Target, tail assembly chaperone: MSFEKMKVDELRQIADDFAVDIDPKDNKQVVISKLVENGVTWDYYQKQLGEAEENPAPIVAPTPSFDEPAETEEETPVLLRMTRANPTFEVRGARFTRDNPYAIVKERDADFIIENYEGFRIASPREVKEFYS

Starting minibinder: SERELRMLFNFVEENYFRAKRIVETRNLSGEAHGYFRMFAYFYRKAKKASGSDKRMYAKIALSYYREFMKLVQ

The two are predicted to dock like this:
Amino acid sequence: MSFEKMKVDELRQIADDFAVDIDPKDNKQVVISKLVENGVTWDYYQKQLGEAEENPAPIVAPTPSFDEPAETEEETPVLLRMTRANPTFEVRGARFTRDNPYAIVKERDADFIIENYEGFRIASPREVKEFYS
Amino acid sequence: SERELRMLFNFVEENYFRAKRIVETRNLSGEAHGYFRMFAYFYRKAKKASGSDKRMYAKIALSYYREFMKLVQ
Repeated sequence: MSFEKMKVDELRQIADDFAVDIDPKDNKQVVISKLVENGVTWDYYQKQLGEAEENPAPIVAPTPSFDEPAETEEETPVLLRMTRANPTFEVRGARFTRDNPYAIVKERDADFIIENYEGFRIASPREVKEFYS
Repeated sequence: SERELRMLFNFVEENYFRAKRIVETRNLSGEAHGYFRMFAYFYRKAKKASGSDKRMYAKIALSYYREFMKLVQ
């Protein structure tokens, strides 16, 4: 009792809103299946509509408290890719070479490098997979 | 619209805390940790941004989240 009552054009819009990839030729049932597979269930969507319309409560997001420490935002290590043709480049303690154009750096250093040097970007999902393969 | 953007970002944020809990409670591969860290990075960018930038960062964050979930499910 759910997405099945909606028009497929509306379902395609929902998929776009949640960044769910839909083939233009997918029929309604395929679109619904893809939404659910990506975590966009009917119950979740209805919850979000209610919260969005009633201005969801946390002005300060409730942070789940837990005993285990979490990494700080600026200290999170991220994978950075050099796309420059340099044989070697070193910055902020990170070393990039033509044969190994990746480095794991702190988030703040990644932001600095990207802002101040051309030819650096955050690794894509495919590049993350390549790095760890 | 602004409502749609709020819904997208709430989805990203809720999945960030879900993914963080998984990372904190399981032994995961380096690849899974890599995807989570990239997801966290773009989630934080989306949190600070507004308008079209926020939507862009939120969509990018979900691409890493989806790869992360493939490895932990």

Every structure and binding outcome described here is a computed prediction, not a measurement.

## Candidate 1: Y64H

Problem: What happens when Y64H puts a smaller, more polar ring in the binder's third helix?

Solution: Predicted affinity is lower, and the parent sequence, the best design so far, keeps Tyr64. The tyrosine lies against target Ser124 and Pro125 and hydrogen-bonds to the backbone of Ala123. With histidine the model cannot place the binder reliably, perhaps because the smaller ring covers this patch poorly.

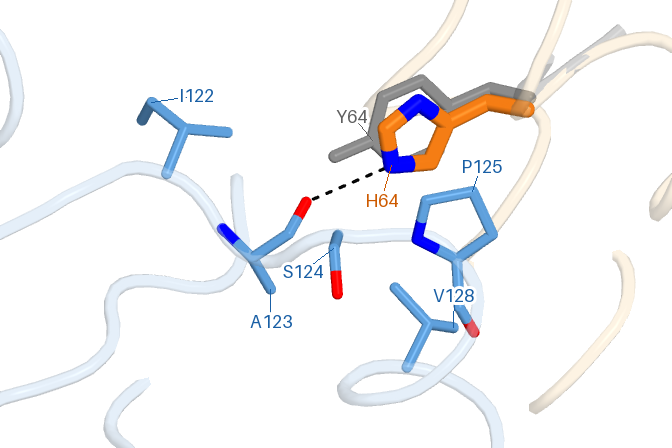
Y64H near target Ala123, Ser124 and Pro125, with the old side chain in gray, the new one in orange and target residues in blue. In every panel, a dashed line is a polar contact in that particular model; the text goes by what most predictions agree on, which may be fewer bonds.

## Candidate 2: N10S

Problem: How does N10S, which shortens a polar side chain in the first helix, affect the design?

Solution: It comes out level in the prediction, so Asn10 stays. Asparagine and serine both only graze target Tyr44 and Gln48. Elsewhere, binder Lys48 gains a salt bridge to target Glu74, while binder Arg3 loses its bridge to Glu53 and Arg6 its hydrogen bond to the Ala52 backbone.

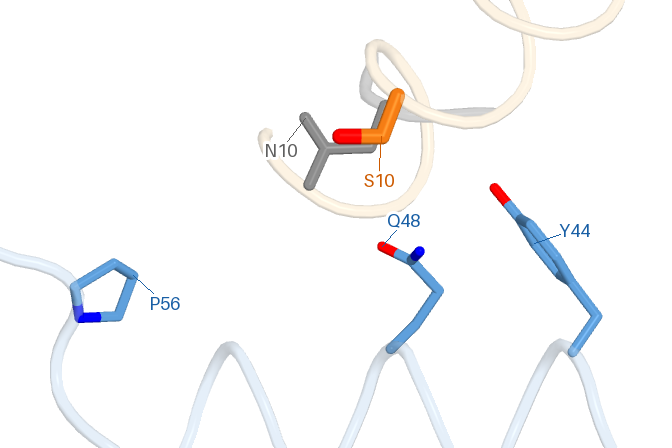
N10S beside target Tyr44 and Gln48.

## Candidate 3: E31D

Problem: E31D keeps a negative charge in the second helix but shortens its reach. What follows?

Solution: The candidate is less likely to bind, by the model, and is set aside. Binder Glu31 rests against target Lys129 and Tyr132, whereas aspartate yields no dependable bound structure. Since the charge is unchanged, glutamate's extra length probably matters.

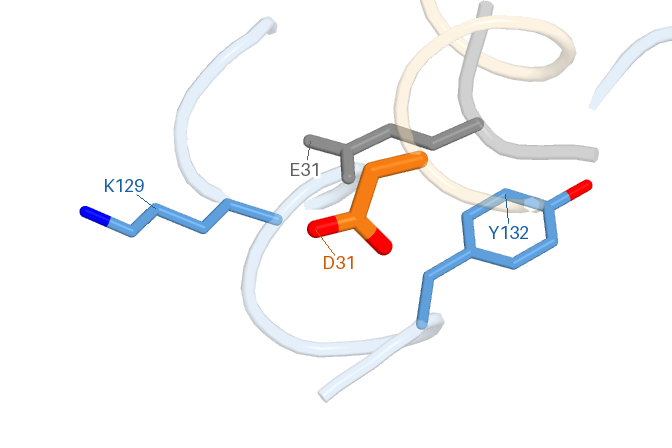
E31D beside target Lys129 and Tyr132.

## Candidate 4: Y64M

Problem: How does a flexible, nonpolar chain compare with the third helix's tyrosine in Y64M?

Solution: It comes out behind in the prediction, and Tyr64 remains. The tyrosine's contacts with target Ala123, Ser124 and Pro125 give way to an uncertain placement of the binder. Taken with histidine, this suggests that neither greasiness nor just any ring is enough here.

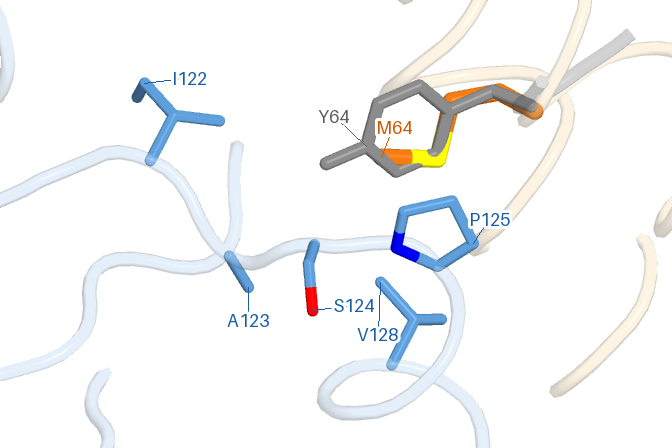
Y64M near target Ala123, Ser124 and Pro125.

## Candidate 5: R37H

Problem: What does R37H do by exchanging a long, charged side chain for a compact ring in the second helix?

Solution: The candidate is expected to be a stronger binder and becomes the parent sequence. Histidine touches target Thr76 and Pro77, just as arginine did, while binder Met7 loses contact with target Ala52. A compact ring may suit the proline surface, but the contacts do not explain the gain.

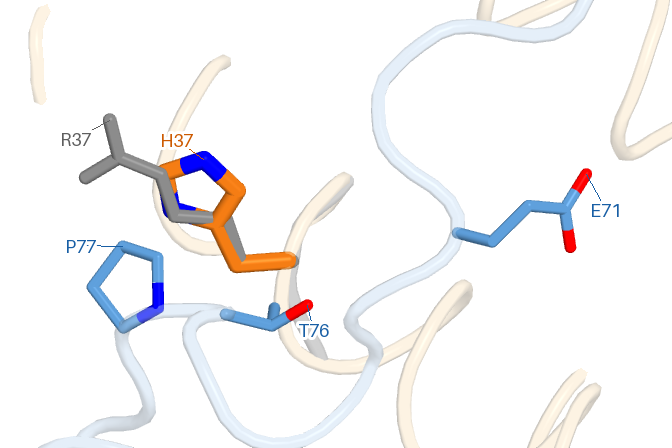
R37H beside target Thr76 and Pro77.

## Candidate 6: R44L

Problem: What comes of making a charged position in the second helix hydrophobic with R44L?

Solution: Predicted affinity is lower, so Arg44 is retained. The arginine forms a salt bridge with target Glu107, hydrogen-bonds to Thr76 and lies along Glu73. Leucine merely brushes Glu107. With no charge or side-chain hydrogen-bond donor, it appears ill suited to this acidic patch.

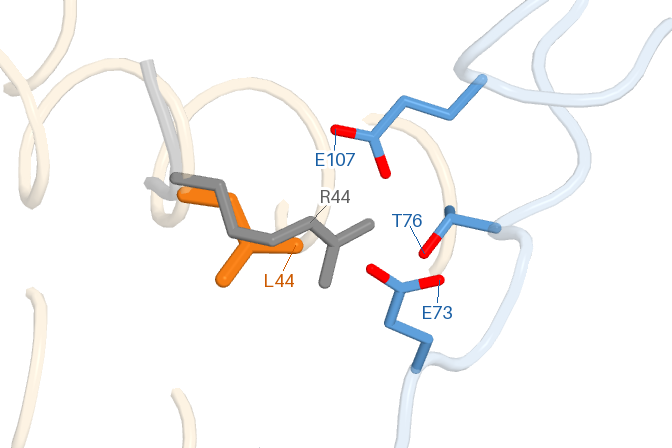
R44L among target Glu73, Thr76 and Glu107.

## Candidate 7: K59R

Problem: K59R swaps one positive residue for another in the third helix. Does the choice matter?

Solution: Predicted affinity is about the same, and the parent sequence keeps Lys59. Both residues form a salt bridge with target Asp16. Arginine adds a hydrogen bond to that residue's backbone but gives up the contact with Ala19, and binder Tyr41 sits less closely against target Asp111. These shifts may offset one another.

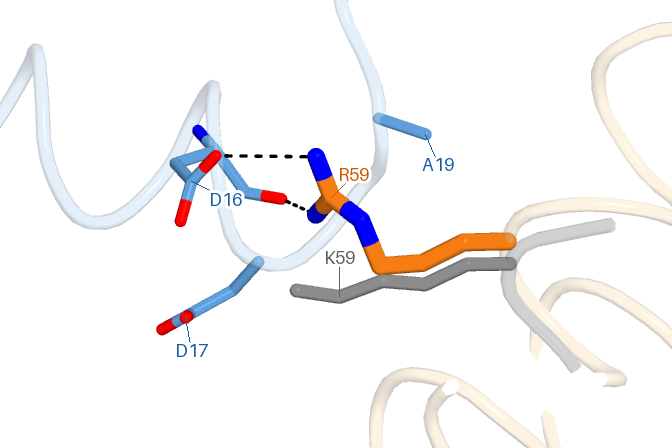
K59R near target Asp16, Asp17 and Ala19.

## Candidate 8: M38Y

Problem: How does the design respond when M38Y brings an aromatic ring to the middle of the second helix?

Solution: It comes out far behind in the prediction and is dropped. Binder Met38 nestles against Val78, Leu79 and Ile122, all in target strands. With tyrosine, no trustworthy complex emerges. A rigid ring is plausibly too bulky for a space that flexible methionine can occupy.

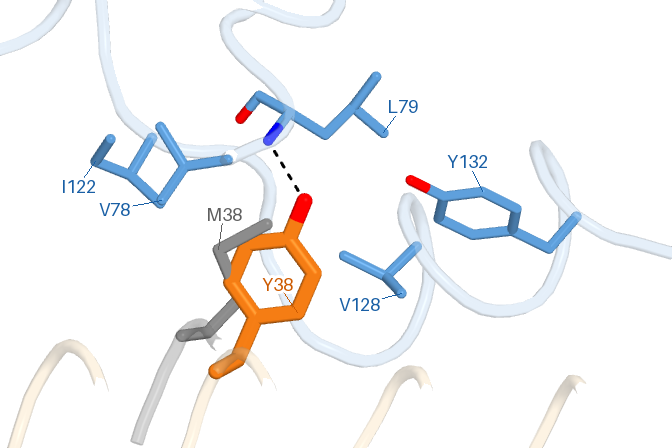
M38Y near target Val78, Leu79 and Ile122.

## Candidate 9: M38W

Problem: What about M38W, which offers the same strands a broader hydrophobic surface?

Solution: This candidate is much less likely to bind, by the model, so the parent sequence is unchanged. Methionine's fit against target Val78, Leu79 and Ile122 is again replaced by an unreliable arrangement. The result strengthens the inference that room is limited.

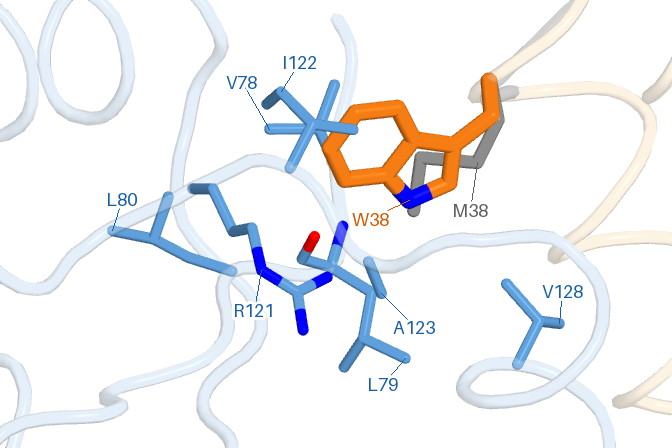
M38W laid onto the parent sequence's pose, near target Val78, Leu79, Ile122 and Ala123.

## Candidate 10: M38N

Problem: What happens when M38N places a short, polar amide among those hydrophobic target residues?

Solution: Predicted affinity is higher, and the edit joins R37H in the parent sequence. Asparagine gives up methionine's nonpolar contacts with target Val78 and Leu79 but still touches Ile122, and it hydrogen-bonds to the backbones of Leu79 and Ala123. The site looks greasy from its side chains, yet it apparently rewards a small residue that can pair with the main chain.

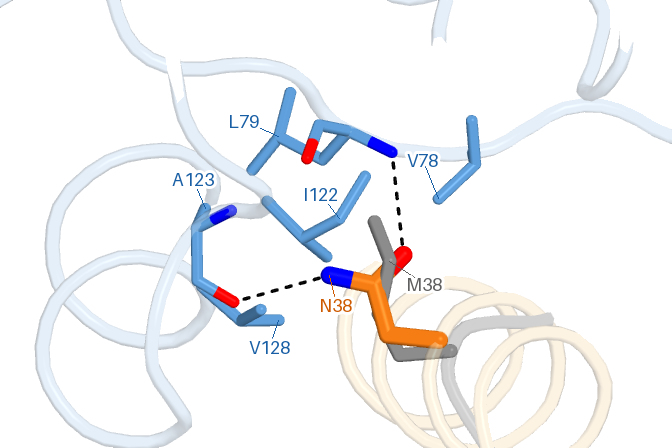
M38N beside target Leu79, Ile122 and Ala123.

## Candidate 11: E4R

Problem: What is the effect of reversing a charge near the start of the first helix with E4R?

Solution: The candidate comes out ahead in the prediction, and Arg4 is carried forward. Binder Glu4 sat against target Asp17, putting negative charges close together. Arginine forms a salt bridge with Asp17 and also reaches Gln13. Turning a repulsion into an attraction is the likely source of the gain.

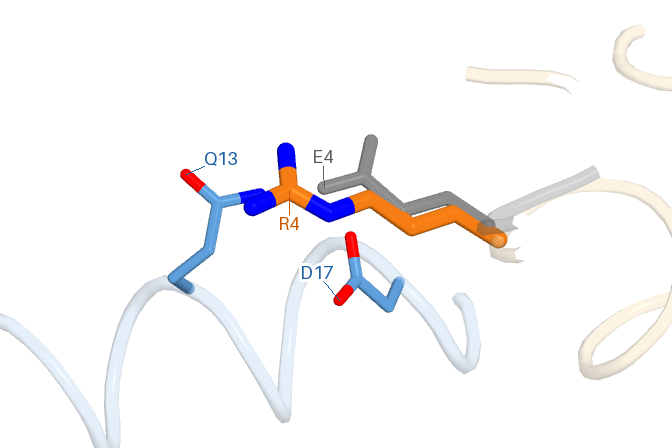
E4R beside target Gln13 and Asp17.

## Candidate 12: N38M

Problem: With Arg4 in place, how does the binder fare when N38M returns methionine to the second helix?

Solution: It is expected to be a weaker binder, so Asn38 stays. Methionine recovers contact with target Val78 and Leu79 but forfeits the backbone hydrogen bonds to Leu79 and Ala123. Elsewhere, binder His37 picks up target Thr76, and Tyr64 lies less snugly on Ala123. The comparison again suggests that hydrogen bonding is worth more here than extra nonpolar contact.

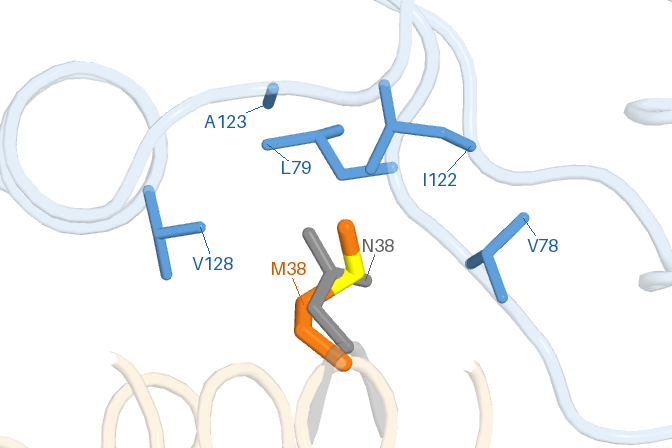
N38M near target Val78, Leu79, Ile122 and Ala123.

## Candidate 13: F11Y

Problem: F11Y adds a hydroxyl to a ring in the first helix. What does that change?

Solution: The candidate is about as likely to bind, by the model, and Phe11 is kept. Phenylalanine sits among target Phe18, Gly39, Val40 and Tyr44. Tyrosine keeps all but Gly39 and hydrogen-bonds to the backbone of the target's own Asn38. The new bond may only repay the cost of taking the hydroxyl out of water.

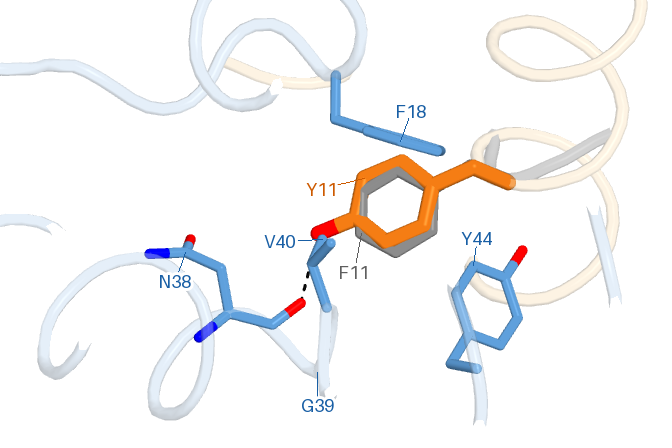
F11Y among target Phe18, Asn38, Val40 and Tyr44.

## Candidate 14: Y35R

Problem: What results when Y35R trades an aromatic residue in the second helix for a positive one?

Solution: Predicted affinity is much lower, and the edit is discarded. Binder Tyr35 covers target Pro125 and Val128 and hydrogen-bonds to the Pro125 backbone, whereas arginine retains only Val128. Binder Arg44 also loses its hydrogen bond to target Thr76, although binder His37 and Glu67 gain contacts with Thr76 and Pro125, respectively. A charged group is probably a poor match for this nonpolar patch.

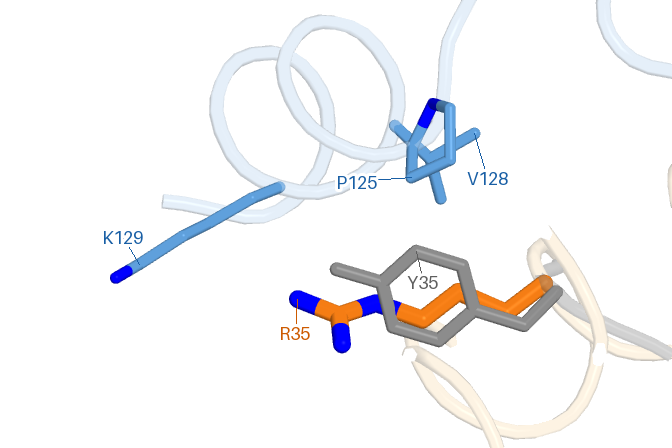
Y35R near target Pro125, Val128 and Lys129.

## Candidate 15: Y64F

Problem: What does removing the hydroxyl with Y64F do in the third helix?

Solution: The two designs come out even in the prediction, and Tyr64 stays. Phenylalanine loses the hydrogen bond to the target's Ala123 backbone but still lies across Ala123, Ser124 and Pro125. Given that histidine and methionine fell behind in an earlier parent sequence, the six-membered ring seems to matter more than the hydroxyl.

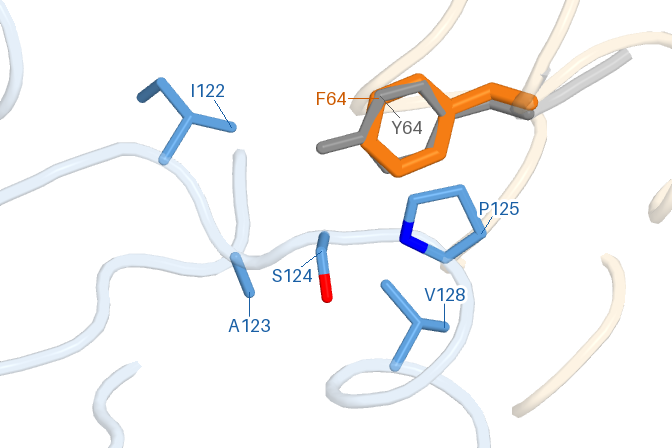
Y64F beside target Ala123, Ser124 and Pro125.

## Candidate 16: L8A

Problem: How does trimming a side chain in the first helix with L8A play out?

Solution: The model rates this candidate less likely to bind, so Leu8 remains. Leucine presses against target Phe18, while alanine scarcely reaches Phe18 or Asp17. Alanine favors helices, but that apparently does not make up for the lost hydrophobic contact.

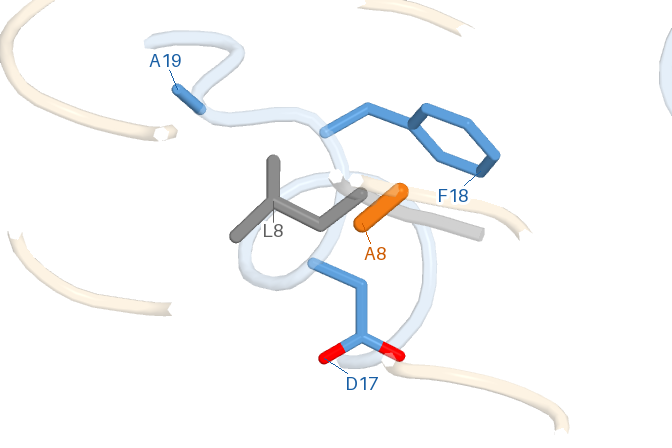
L8A near target Asp17, Phe18 and Ala19.

## Candidate 17: R6F

Problem: What happens when R6F replaces a charge in the first helix with a hydrophobic ring?

Solution: Predicted affinity is essentially unchanged, and Arg6 is retained. In this parent sequence the arginine only skims Ala57 and Ile59 in a target loop, and phenylalanine finds no lasting partner. The position seems to contribute little to the interface.

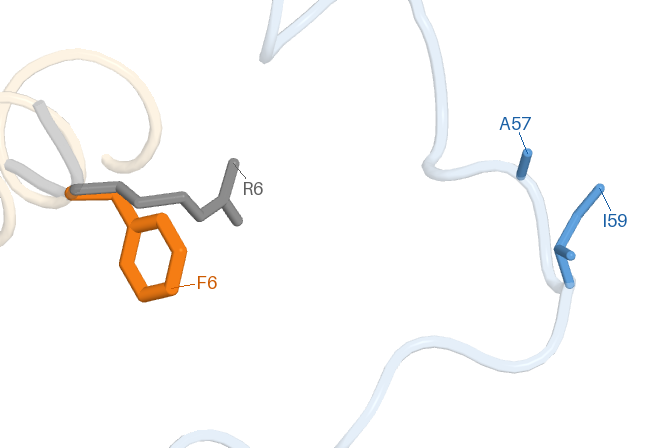
R6F near target Ala57 and Ile59.

## Candidate 18: N38W

Problem: How does tryptophan compare with the second helix's asparagine in N38W?

Solution: The candidate is expected to be a far weaker binder and is not kept. Binder Asn38 bonds to the backbones of target Leu79 and Ala123 and touches Ile122, but with tryptophan the model settles on no convincing complex. As with the earlier aromatic edits here, crowding is the likely cause.

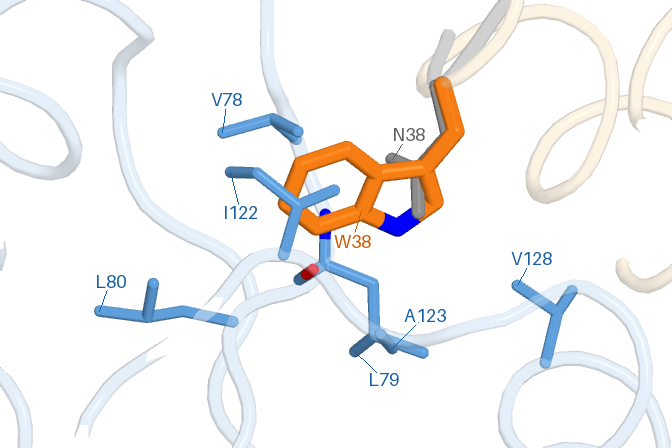
N38W laid onto the parent sequence's pose, near target Leu79, Ile122 and Ala123.

## Candidate 19: Y35L

Problem: What follows when Y35L substitutes a branched, nonpolar side chain for a ring in the second helix?

Solution: The prediction is roughly a tie, and the parent sequence keeps Tyr35. Leucine preserves the contacts with target Pro125 and Val128 without the backbone hydrogen bond. Binder Glu31 gains a salt bridge to target Lys129 and Glu67 a contact with Pro125, while binder Arg66 loses its bridge to Asp21. Set beside arginine, this suggests that nonpolar coverage is the position's main job.

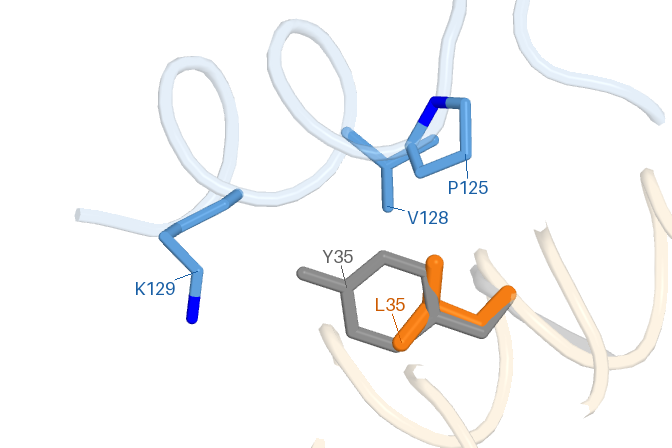
Y35L beside target Pro125, Val128 and Lys129.

## What the predictions favor

The best design overall carries E4R/R37H/M38N. It comes out far ahead of the starting minibinder in the prediction, and its interface is modelled with confidence.

Final sequence: SERRLRMLFNFVEENYFRAKRIVETRNLSGEAHGYFHNFAYFYRKAKKASGSDKRMYAKIALSYYREFMKLVQ

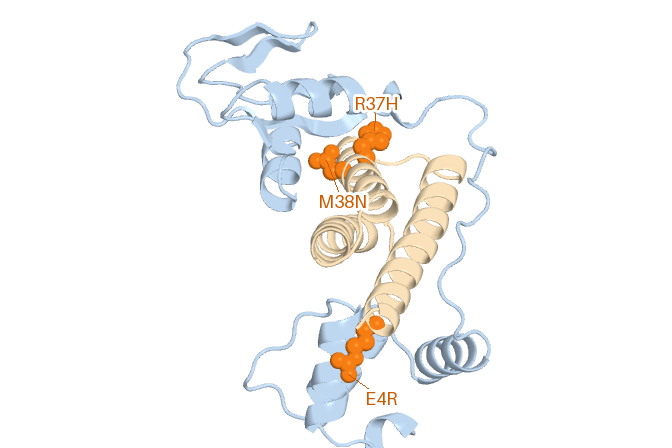
The final complex, with the target in pale blue, the binder in pale orange and the side chains of E4R/R37H/M38N as orange spheres.

On the binder's first helix, the predictions favor a positive residue at position 4, facing target Asp17, and substantial hydrophobic side chains around target Phe18. Binder Met7, Leu8 and Phe11 supply these, with tyrosine doing about as well at 11. Positions 6 and 10 tolerate the edits tried.

On the second helix, they favor a small amide at 38 that can reach the backbones of target Leu79 and Ala123, histidine over arginine at 37, and glutamate over aspartate at 31. Position 35 suits tyrosine or leucine against target Pro125 and Val128, and position 44 suits arginine opposite Glu107. Binder Tyr41, Phe42 and Lys45 add contacts around target Asp111 and Ile122, though no edit tests them. On the third helix, position 64 does best with tyrosine or phenylalanine, and 59 accepts lysine or arginine.

The predictions argue most strongly against bulky aromatics at 38 and arginine at 35. They also disfavor glutamate at 4, alanine at 8, leucine at 44, and histidine or methionine at 64.